A binder for this site on a bacterial dinitrogenase iron-molybdenum cofactor biosynthesis domain-containing protein faces a mixed chemical problem. Acidic and basic side chains lie close together, so a charge that attracts one can repel its neighbour, while glycine-rich loops offer little to hold except backbone.

The target sequence is: MKIFIAGKGKSLNEMVDDRFARCGYFVTYDTEKRDIVSFEENPYKEGTGGVGVKVANYIINNGFEAAIGPEPGPNSANILKEAGIKVYVFHGHIQDAVESFLKENEK

The starting binder is an antibody Fv: VH: EVQLQQSGTVLARPGASVKMSCEASGYTFTDYRMHWLKKRPGQGLEWIGTIDPRYDSISYNQRFKGKAKLTAVTSTSTAYMELSSLTNEDSAVYYCTRSRDPNDDDATMEYWGQGTTLTVSS VL: DIQMTQTTSSLSASLGDRVTISCRASQDIVNSLTWYQQKPDGTVKLLIYYANRLQSGVPSRFSGSGSGTDYSLTISNLEQEDVANYFCQQSLSDHLTFGGGTKLEIK

The two are predicted to dock like this:
Amino acid sequence: MKIFIAGKGKSLNEMVDDRFARCGYFVTYDTEKRDIVSFEENPYKEGTGGVGVKVANYIINNGFEAAIGPEPGPNSANILKEAGIKVYVFHGHIQDAVESFLKENEK
Amino acid sequence: EVQLQQSGTVLARPGASVKMSCEASGYTFTDYRMHWLKKRPGQGLEWIGTIDPRYDSISYNQRFKGKAKLTAVTSTSTAYMELSSLTNEDSAVYYCTRSRDPNDDDATMEYWGQGTTLTVSS
Amino acid sequence: DIQMTQTTSSLSASLGDRVTISCRASQDIVNSLTWYQQKPDGTVKLLIYYANRLQSGVPSRFSGSGSGTDYSLTISNLEQEDVANYFCQQSLSDHLTFGGGTKLEIK
Repeated sequence: MKIFIAGKGKSLNEMVDDRFARCGYFVTYDTEKRDIVSFEENPYKEGTGGVGVKVANYIINNGFEAAIGPEPGPNSANILKEAGIKVYVFHGHIQDAVESFLKENEK
Repeated sequence: EVQLQQSGTVLARPGASVKMSCEASGYTFTDYRMHWLKKRPGQGLEWIGTIDPRYDSISYNQRFKGKAKLTAVTSTSTAYMELSSLTNEDSAVYYCTRSRDPNDDDATMEYWGQGTTLTVSS
Repeated sequence: DIQMTQTTSSLSASLGDRVTISCRASQDIVNSLTWYQQKPDGTVKLLIYYANRLQSGVPSRFSGSGSGTDYSLTISNLEQEDVANYFCQQSLSDHLTFGGGTKLEIK
């Protein structure tokens, strides 16, 4: 499954961002590969309008099943909730966010 | 309580410049984007531009580039708009607005200043 | 740019009536549609965001509906305080645009 992470930068040592939809980087984690498969600069982060809507739709349309980040704003939160995509709130390094997510979702 | 207090009515002559203010209170100024809007009688609102203090960025409607200049002073939580080379077409009510949410800013304008009226007459 | 059209510029109705105000976008705006109320004294309130989400503190007699290019604001059980100009806004694009407004008066 693919997991979205709202990242501040393009390495595992970077932080999970403190803005969800205006995060610095879209980070993709693949639970089957057990690896981060991409760091992509967020194309919407400095846009004037629709940023929460655009990022939530990006998450849905790209097949992400969960997200990790700060508390999302109400538009992103509502759109993701309606699509059944849970947001795991995390503060800290991206590497630790992945480890925390995996522990929480182990059997 | 969130408040946006705009400066008072301005009377100006064609060719002049004016600078109006929007003083914010009740929230952390740098956490939210601010929009400036123009309203002429009998016409819809026009978006002039947006200032985002998180990324130190300013976006302008192309129609207002060179007409409007947006600035902000974080220490006083005050945004400014300067209008230059005034004409009768600049006579309008101008609003500053604050976004609804710092994370998902859809440019949904939750808080509005009371408006600053500018009248340009010869 | 995305044009927003409110074809009805003014509307008269009686106390207790139910009215619907329409707003059309020149292209799909993915529910990125906001409704505002401007009272005669000039004050502006946000009523509805993301097409159908009621803003906190707004009476439940206000509701929003629609999708794609066609959106509506419905006011049930009209009250005298509802005398105002109602306008829509799209926030999907980086060039924010507004409808021309619909002035509501009570007969």

All structures and binding effects here are computed, and only experiments could confirm them. Binder residues carry H: for the heavy chain or L: for the light chain, and target residues have no prefix. Numbering runs sequentially along each chain.

## Design 1: L:S91L and L:L92I

With L:S91L and L:L92I in CDR-L3, the predicted association with the target seems to hold. These positions hydrogen-bond through their backbones, to Gly50 and Lys54 respectively, which may explain why they tolerate new side chains. The isoleucine also rests against Lys54, to no evident benefit, so the starting design stays.

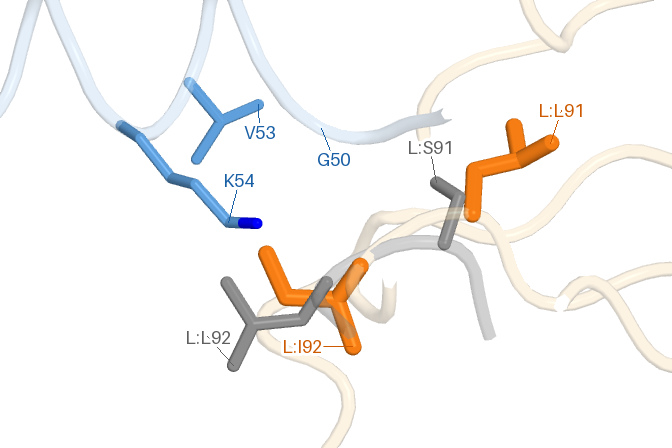
L:S91L and L:L92I near Gly50, Val53 and Lys54, with old side chains gray, new ones orange and target residues blue. These views use one predicted model apiece and draw its polar contacts as dashes; a bond that most other predictions lack is treated as absent in the text.

## Design 2: H:Y55F and H:D106R

The affinity prediction for H:Y55F with H:D106R is a steep decline from the starting design. Beforehand, H:Tyr55 in CDR-H2 only grazes Arg19 and Arg22, while H:Asp106 in CDR-H3 lies against Asn75 and hydrogen-bonds to it. The edited binder cannot be placed reliably. A bulky charge reversal is a plausible cause, but the missing tyrosine hydroxyl could also matter.

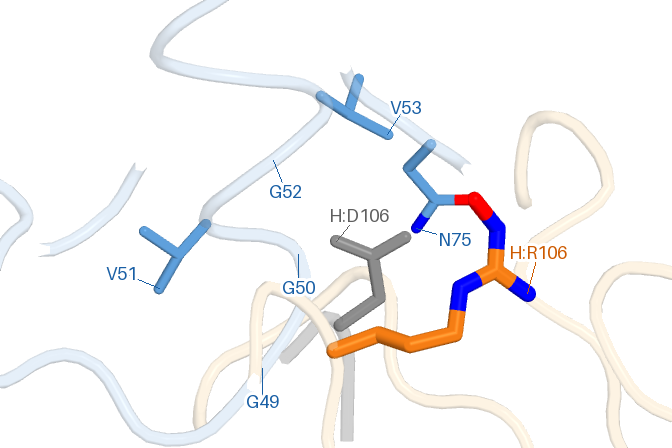
H:D106R beside the stretch from Gly49 to Val53, and Asn75.

## Design 3: H:D104P

Once H:D104P is made in CDR-H3, the modelled interaction is undermined. The aspartate sits against Gly73 and hydrogen-bonds to the backbone and side chain of Ser76. Proline has no polar side chain for this job, and its backbone bonds to Arg22 instead. The salt bridge from H:Asp52 to Arg19 also disappears, suggesting that the disturbance spreads beyond the loop.

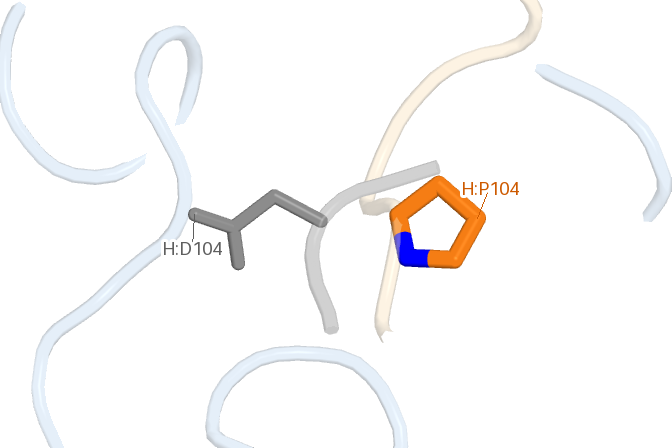
H:D104P, with the old binder laid onto the new pose and no target residue close enough to draw.

## Design 4: L:S32L

Introduced into CDR-L1, L:S32L leaves the predicted affinity about the same. The serine hardly reaches Val53, whereas leucine settles against it. Pairing hydrophobic side chains makes chemical sense, but an added contact need not bring a net gain, and the edit is dropped.

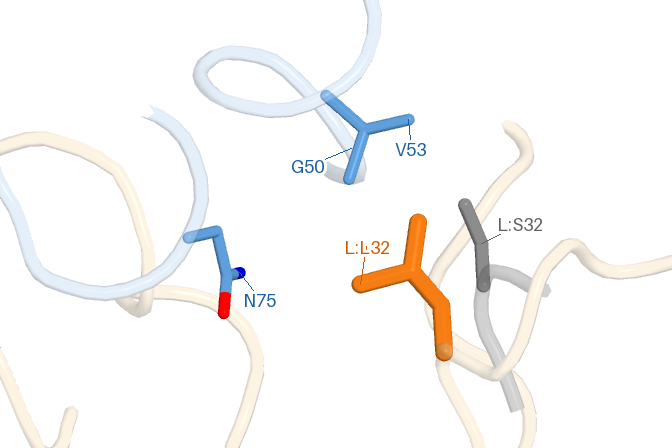
L:S32L with Gly50, Val53 and Asn75.

## Design 5: H:T30Y and L:D94H

The expectation is that H:T30Y and L:D94H together strengthen binding. In CDR-H1, the tyrosine only skims Arg19, as the threonine does. In CDR-L3, the aspartate lies against Thr48 and bonds to its backbone, while histidine bonds to Thr48 through its own backbone.

These local changes do not explain the gain, but the wider interface shifts. H:Arg54 gains a salt bridge to Asp17, H:Tyr55 meets Lys45 and H:Ser57 meets Glu46. In this pose H:Asp105 holds Ser76, taking over from H:Asp104. Neither edit can be credited alone, and both are carried forward.

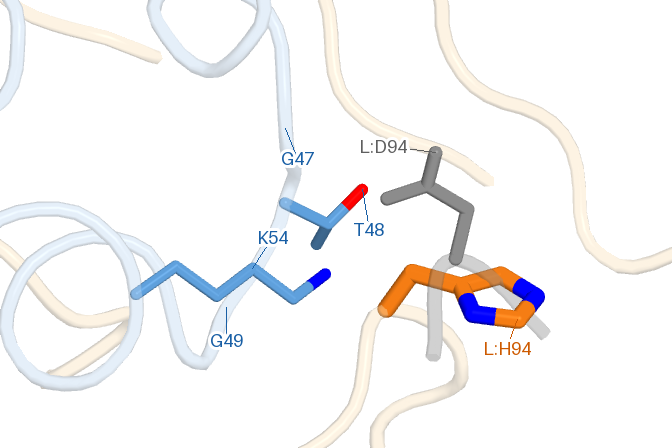
L:D94H with Gly47, Thr48, Gly49 and Lys54.

## Design 6: H:R33Q and H:D105Q

With H:R33Q and H:D105Q, the computed association seems to deteriorate sharply. In CDR-H1, glutamine replaces a positive charge close to Arg22 with a hydrogen bond, which looks favorable. In CDR-H3, however, H:Asp105 nestles against Gly52 and Gly73 and bonds to Ser76, and glutamine gives all of this up. That loss is the likelier cause, though the pair leaves it unproven.

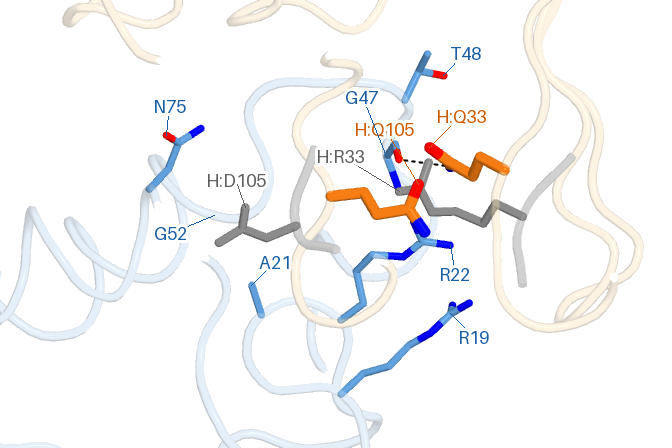
H:R33Q and H:D105Q among Arg19, Arg22, Gly47, Gly52 and Asn75.

## Design 7: H:D105A

For H:D105A alone, predicted affinity falls far below the best design so far. Alanine contacts Val51 and bonds to it backbone to backbone, but the hold on Ser76 is gone, as are CDR-H2 contacts with Asp17, Lys45 and Glu46. The aspartate probably anchors the pose, since a compact carboxylate can accept hydrogen bonds from both a backbone amide and a serine hydroxyl.

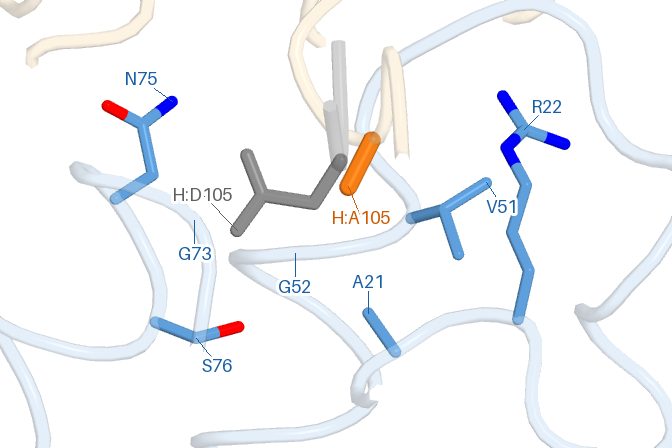
H:D105A with Val51, Gly52, Gly73 and Ser76.

## Design 8: H:T50N and H:D105E

Once H:T50N and H:D105E are made, the predicted interaction is severely undermined. H:Thr50 in CDR-H2 has only marginal contact with Thr48 beforehand, and no trustworthy pose emerges afterwards. Glutamate keeps the charge of H:Asp105 but is longer, so the niche beside Ser76 may select for size too. The asparagine could share the blame.

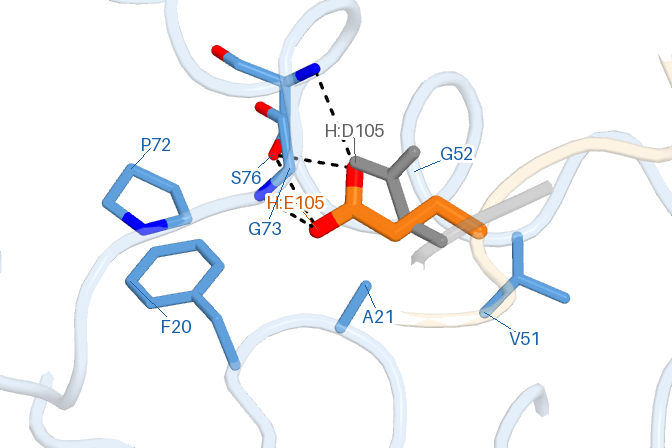
H:D105E with Phe20, Val51, Gly52, Gly73 and Ser76.

## Design 9: L:R53Y and L:S93V

Introduced together, L:R53Y and L:S93V give a computed affinity that is badly compromised. In CDR-L2, arginine leans on Pro74, whereas tyrosine leans on Asn78. The CDR-L3 position stays peripheral with either side chain. Across the interface, H:Arg54 loses its salt bridges to Asp17 and Asp18, so the cost may come from a shift of the whole binder.

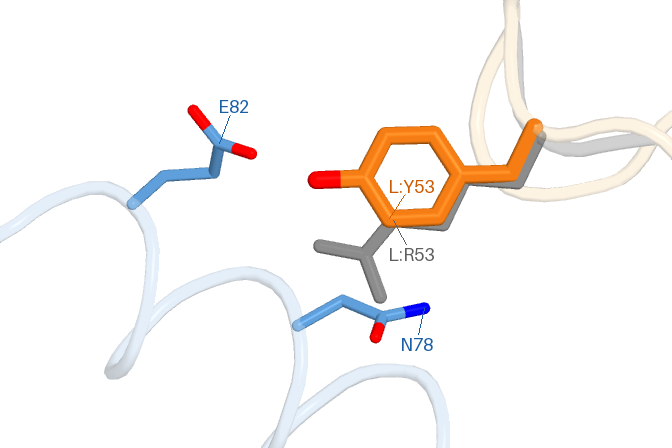
L:R53Y near Asn78 and Glu82, with the old binder laid onto the new pose.

## Design 10: L:H94E

The prediction is that L:H94E strengthens binding. Histidine offers just a backbone hydrogen bond to Thr48. Glutamate lies along Gly47 and Thr48, bonds to the Thr48 backbone and forms a salt bridge with Lys54. The original aspartate lacks that bridge, which suggests that the charge needs glutamate's extra reach. H:Asp105 also gains a bond to the Gly73 backbone. This edit joins the best design so far.

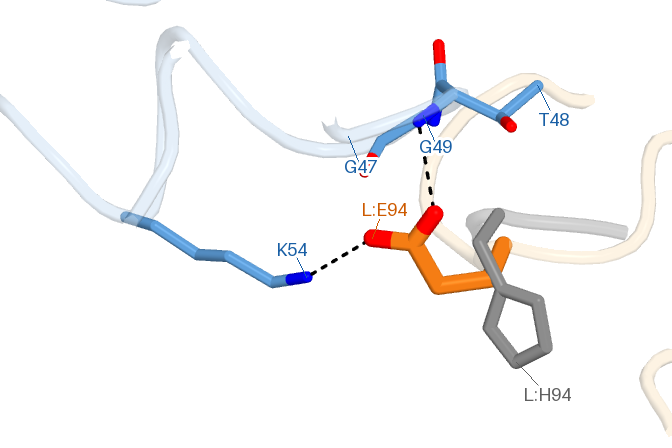
L:H94E with Gly47, Thr48, Gly49 and Lys54.

## Design 11: H:P102E and H:N103D

With H:P102E and H:N103D in CDR-H3, the modelled association seems to deteriorate greatly. Glutamate keeps the proline's backbone bond to Arg19. The new aspartate goes beyond the asparagine's contact with Arg19, bonding to the backbone of Phe20, Ala21, Arg22 and Gly73. Yet the salt bridges from H:Asp52 to Arg19 and from H:Arg54 to Asp17 vanish. More acid in an already acidic loop may rearrange it at the expense of CDR-H2.

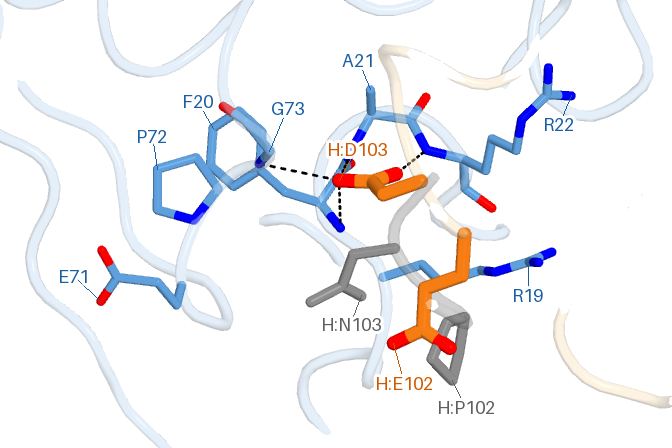
H:P102E and H:N103D beside Arg19 to Arg22 and Glu71 to Gly73.

## Design 12: H:D31I and L:S93T

The affinity estimate for H:D31I with L:S93T is a large decline from the best design so far. Isoleucine in CDR-H1 retains the backbone bond to Arg19, and threonine, like serine, only brushes Gly49. The contacts do not explain the result, although losing an acid near Arg19 could contribute.

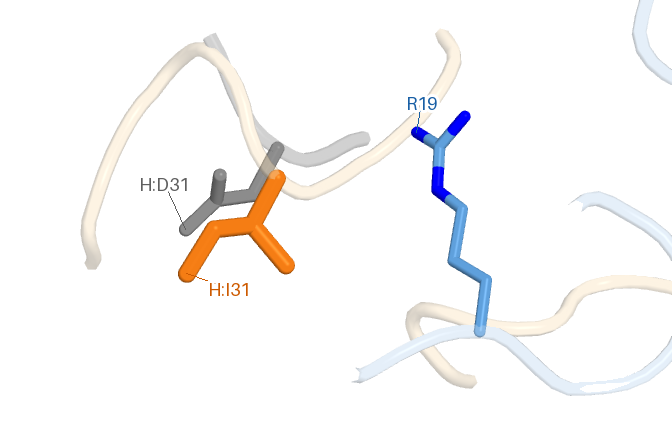
H:D31I next to Arg19.

## Design 13: H:R100P and L:Y50F

Once H:R100P and L:Y50F are made, the computed interaction weakens. Phenylalanine in CDR-L2 still covers Pro74, Asn75 and Asn78, but lacks the tyrosine's hydrogen bond to Asn78. Proline removes a faint contact with Pro74 and may constrain CDR-H3. Either change could account for the loss.

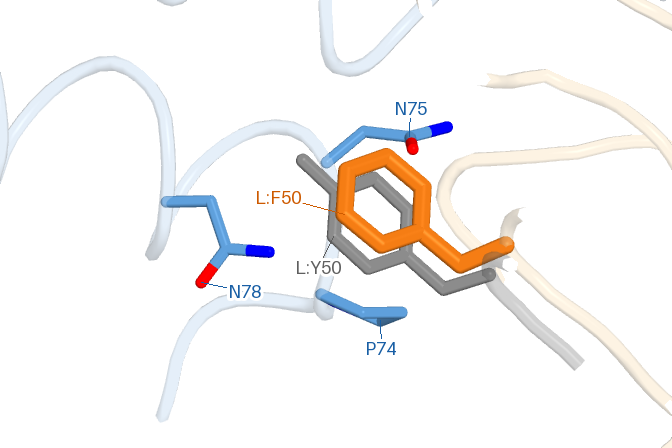
L:Y50F with Pro74, Asn75 and Asn78.

## Design 14: H:R33K and H:D104W

Introduced into the binder, H:R33K and H:D104W leave predicted affinity heavily compromised. H:Arg33 normally rests on Arg22 and bonds to the Gly47 backbone, while the backbone of H:Asp104 bonds to Arg22. The new complex is too uncertain to interpret. Tryptophan may crowd the loop, and lysine may be a poor substitute for arginine's flat, hydrogen-bonding tip.

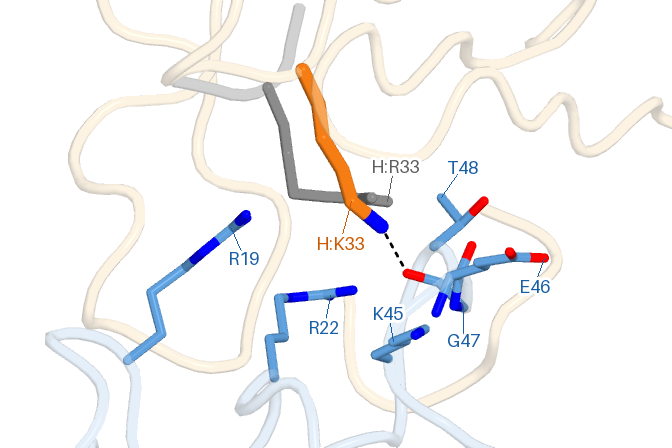
H:R33K with Arg19, Arg22 and the loop from Lys45 to Thr48.

## Design 15: H:D106A

H:D106A is expected to weaken binding. In the current pose, aspartate and alanine alike make only glancing contact with Asn75, but the neighbouring H:Asp105 loses its bond to the Gly73 backbone. H:Asp106 may therefore help indirectly, by supporting the shape of CDR-H3. A residue with little contact is not necessarily free to change.

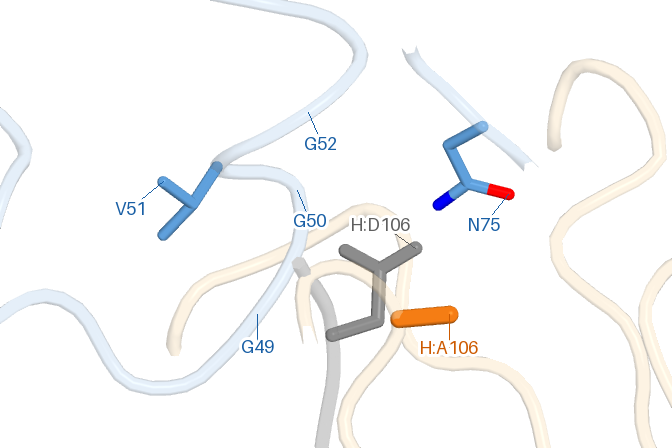
H:D106A near Gly49 to Gly52 and Asn75.

## Design 16: H:D106S and L:S32K

With H:D106S and L:S32K, the predicted association seems to deteriorate markedly. Both original residues sit at the fringe of Asn75. The lysine now hydrogen-bonds to it, while the new serine has no lasting contact. Elsewhere, H:Trp47 leaves Thr48 and H:Arg54 loses its bridge to Asp18. This fits a supporting role for H:Asp106, though the long lysine may also displace the binder.

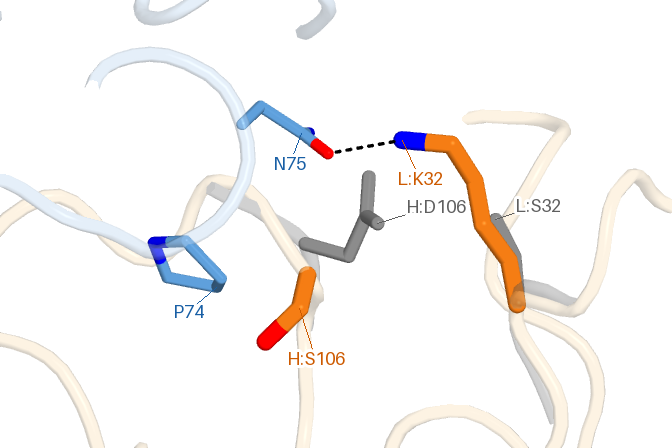
H:D106S and L:S32K near Pro74 and Asn75, with the old binder laid onto the new pose.

## Design 17: H:P102K and L:H95T

The affinity prediction for H:P102K with L:H95T is an improvement over the best design so far. Lysine preserves the backbone bond to Arg19 and adds a salt bridge to Asp18, an acid that the glutamate tried here earlier cannot pair with. Neither L:His95 nor its replacement makes sustained contact, though the adjacent L:Glu94 gains a hydrogen bond to Thr48. The new bridge is an attractive explanation, but its effect is not isolated. Both edits are kept.

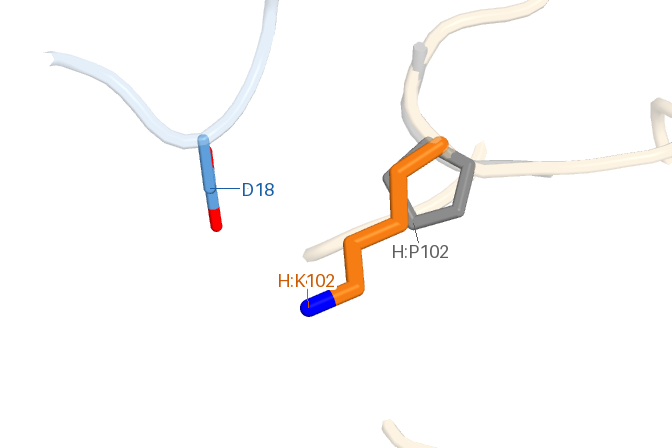
H:P102K next to Asp18.

## Design 18: H:Y55R and L:E94P

Once H:Y55R and L:E94P are made, the modelled interaction is strongly undermined. Arginine keeps the tyrosine's contact with Lys45 and Glu46, but loses the bond to the Gly24 backbone and brings positive charge close to Arg19 and Lys45. Proline retains only a backbone bond to Thr48 and forfeits the Lys54 salt bridge. Both edits plausibly worsen the match of charges, and neither is kept.

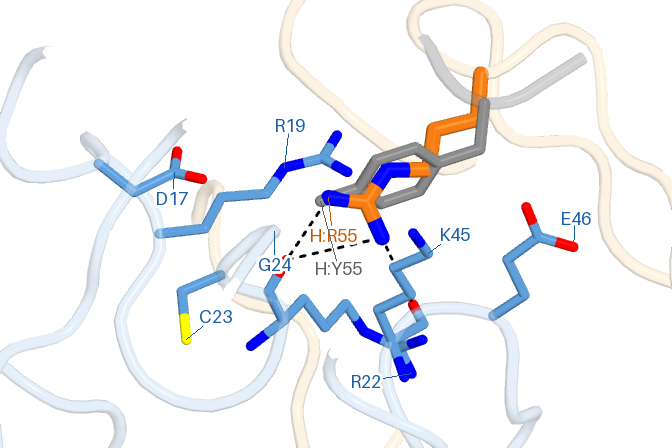
H:Y55R with Arg19, Arg22, Gly24, Lys45 and Glu46.

## What the target wants

The best design overall is design 17, which differs from the start by H:T30Y, H:P102K, L:D94E and L:H95T. It is predicted to bind far better than the starting antibody, with a confidently modelled interface.

Its sequence is: VH: EVQLQQSGTVLARPGASVKMSCEASGYTFYDYRMHWLKKRPGQGLEWIGTIDPRYDSISYNQRFKGKAKLTAVTSTSTAYMELSSLTNEDSAVYYCTRSRDKNDDDATMEYWGQGTTLTVSS VL: DIQMTQTTSSLSASLGDRVTISCRASQDIVNSLTWYQQKPDGTVKLLIYYANRLQSGVPSRFSGSGSGTDYSLTISNLEQEDVANYFCQQSLSETLTFGGGTKLEIK

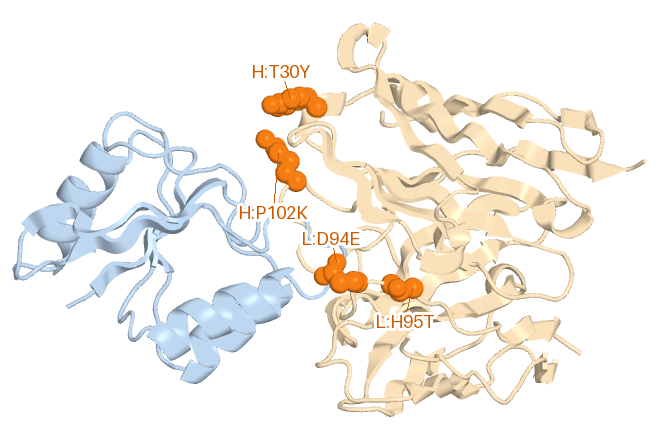
The whole final complex, with the target pale blue, the binder pale orange and side chains that differ from the start as orange spheres.

The predictions favor a short acid, H:Asp105, tucked between Gly52 and Gly73 and bonded to Ser76, with its flanking aspartates retained. They also favor charges matched to individual partners: L:Glu94 reaching Lys54, H:Lys102 facing Asp18, H:Arg54 spanning Asp17 and Asp18, and H:Asp52 meeting Arg19. Tyrosines suit the positions that combine packing with hydrogen bonding, H:Tyr55 near Gly24 and Lys45 and L:Tyr50 near Pro74 and Asn78, while the nonpolar H:Trp47 and L:Leu96 rest against Thr48.

The predictions disfavor replacing the aspartates from H:Asp104 to H:Asp106. Less certainly, because the evidence comes from paired edits, they disfavor adding more acid to CDR-H3, removing H:Asp31 or placing another positive charge beside Arg19 and Lys45. New local contacts tend not to pay when the CDR-H2 salt bridges are lost in exchange.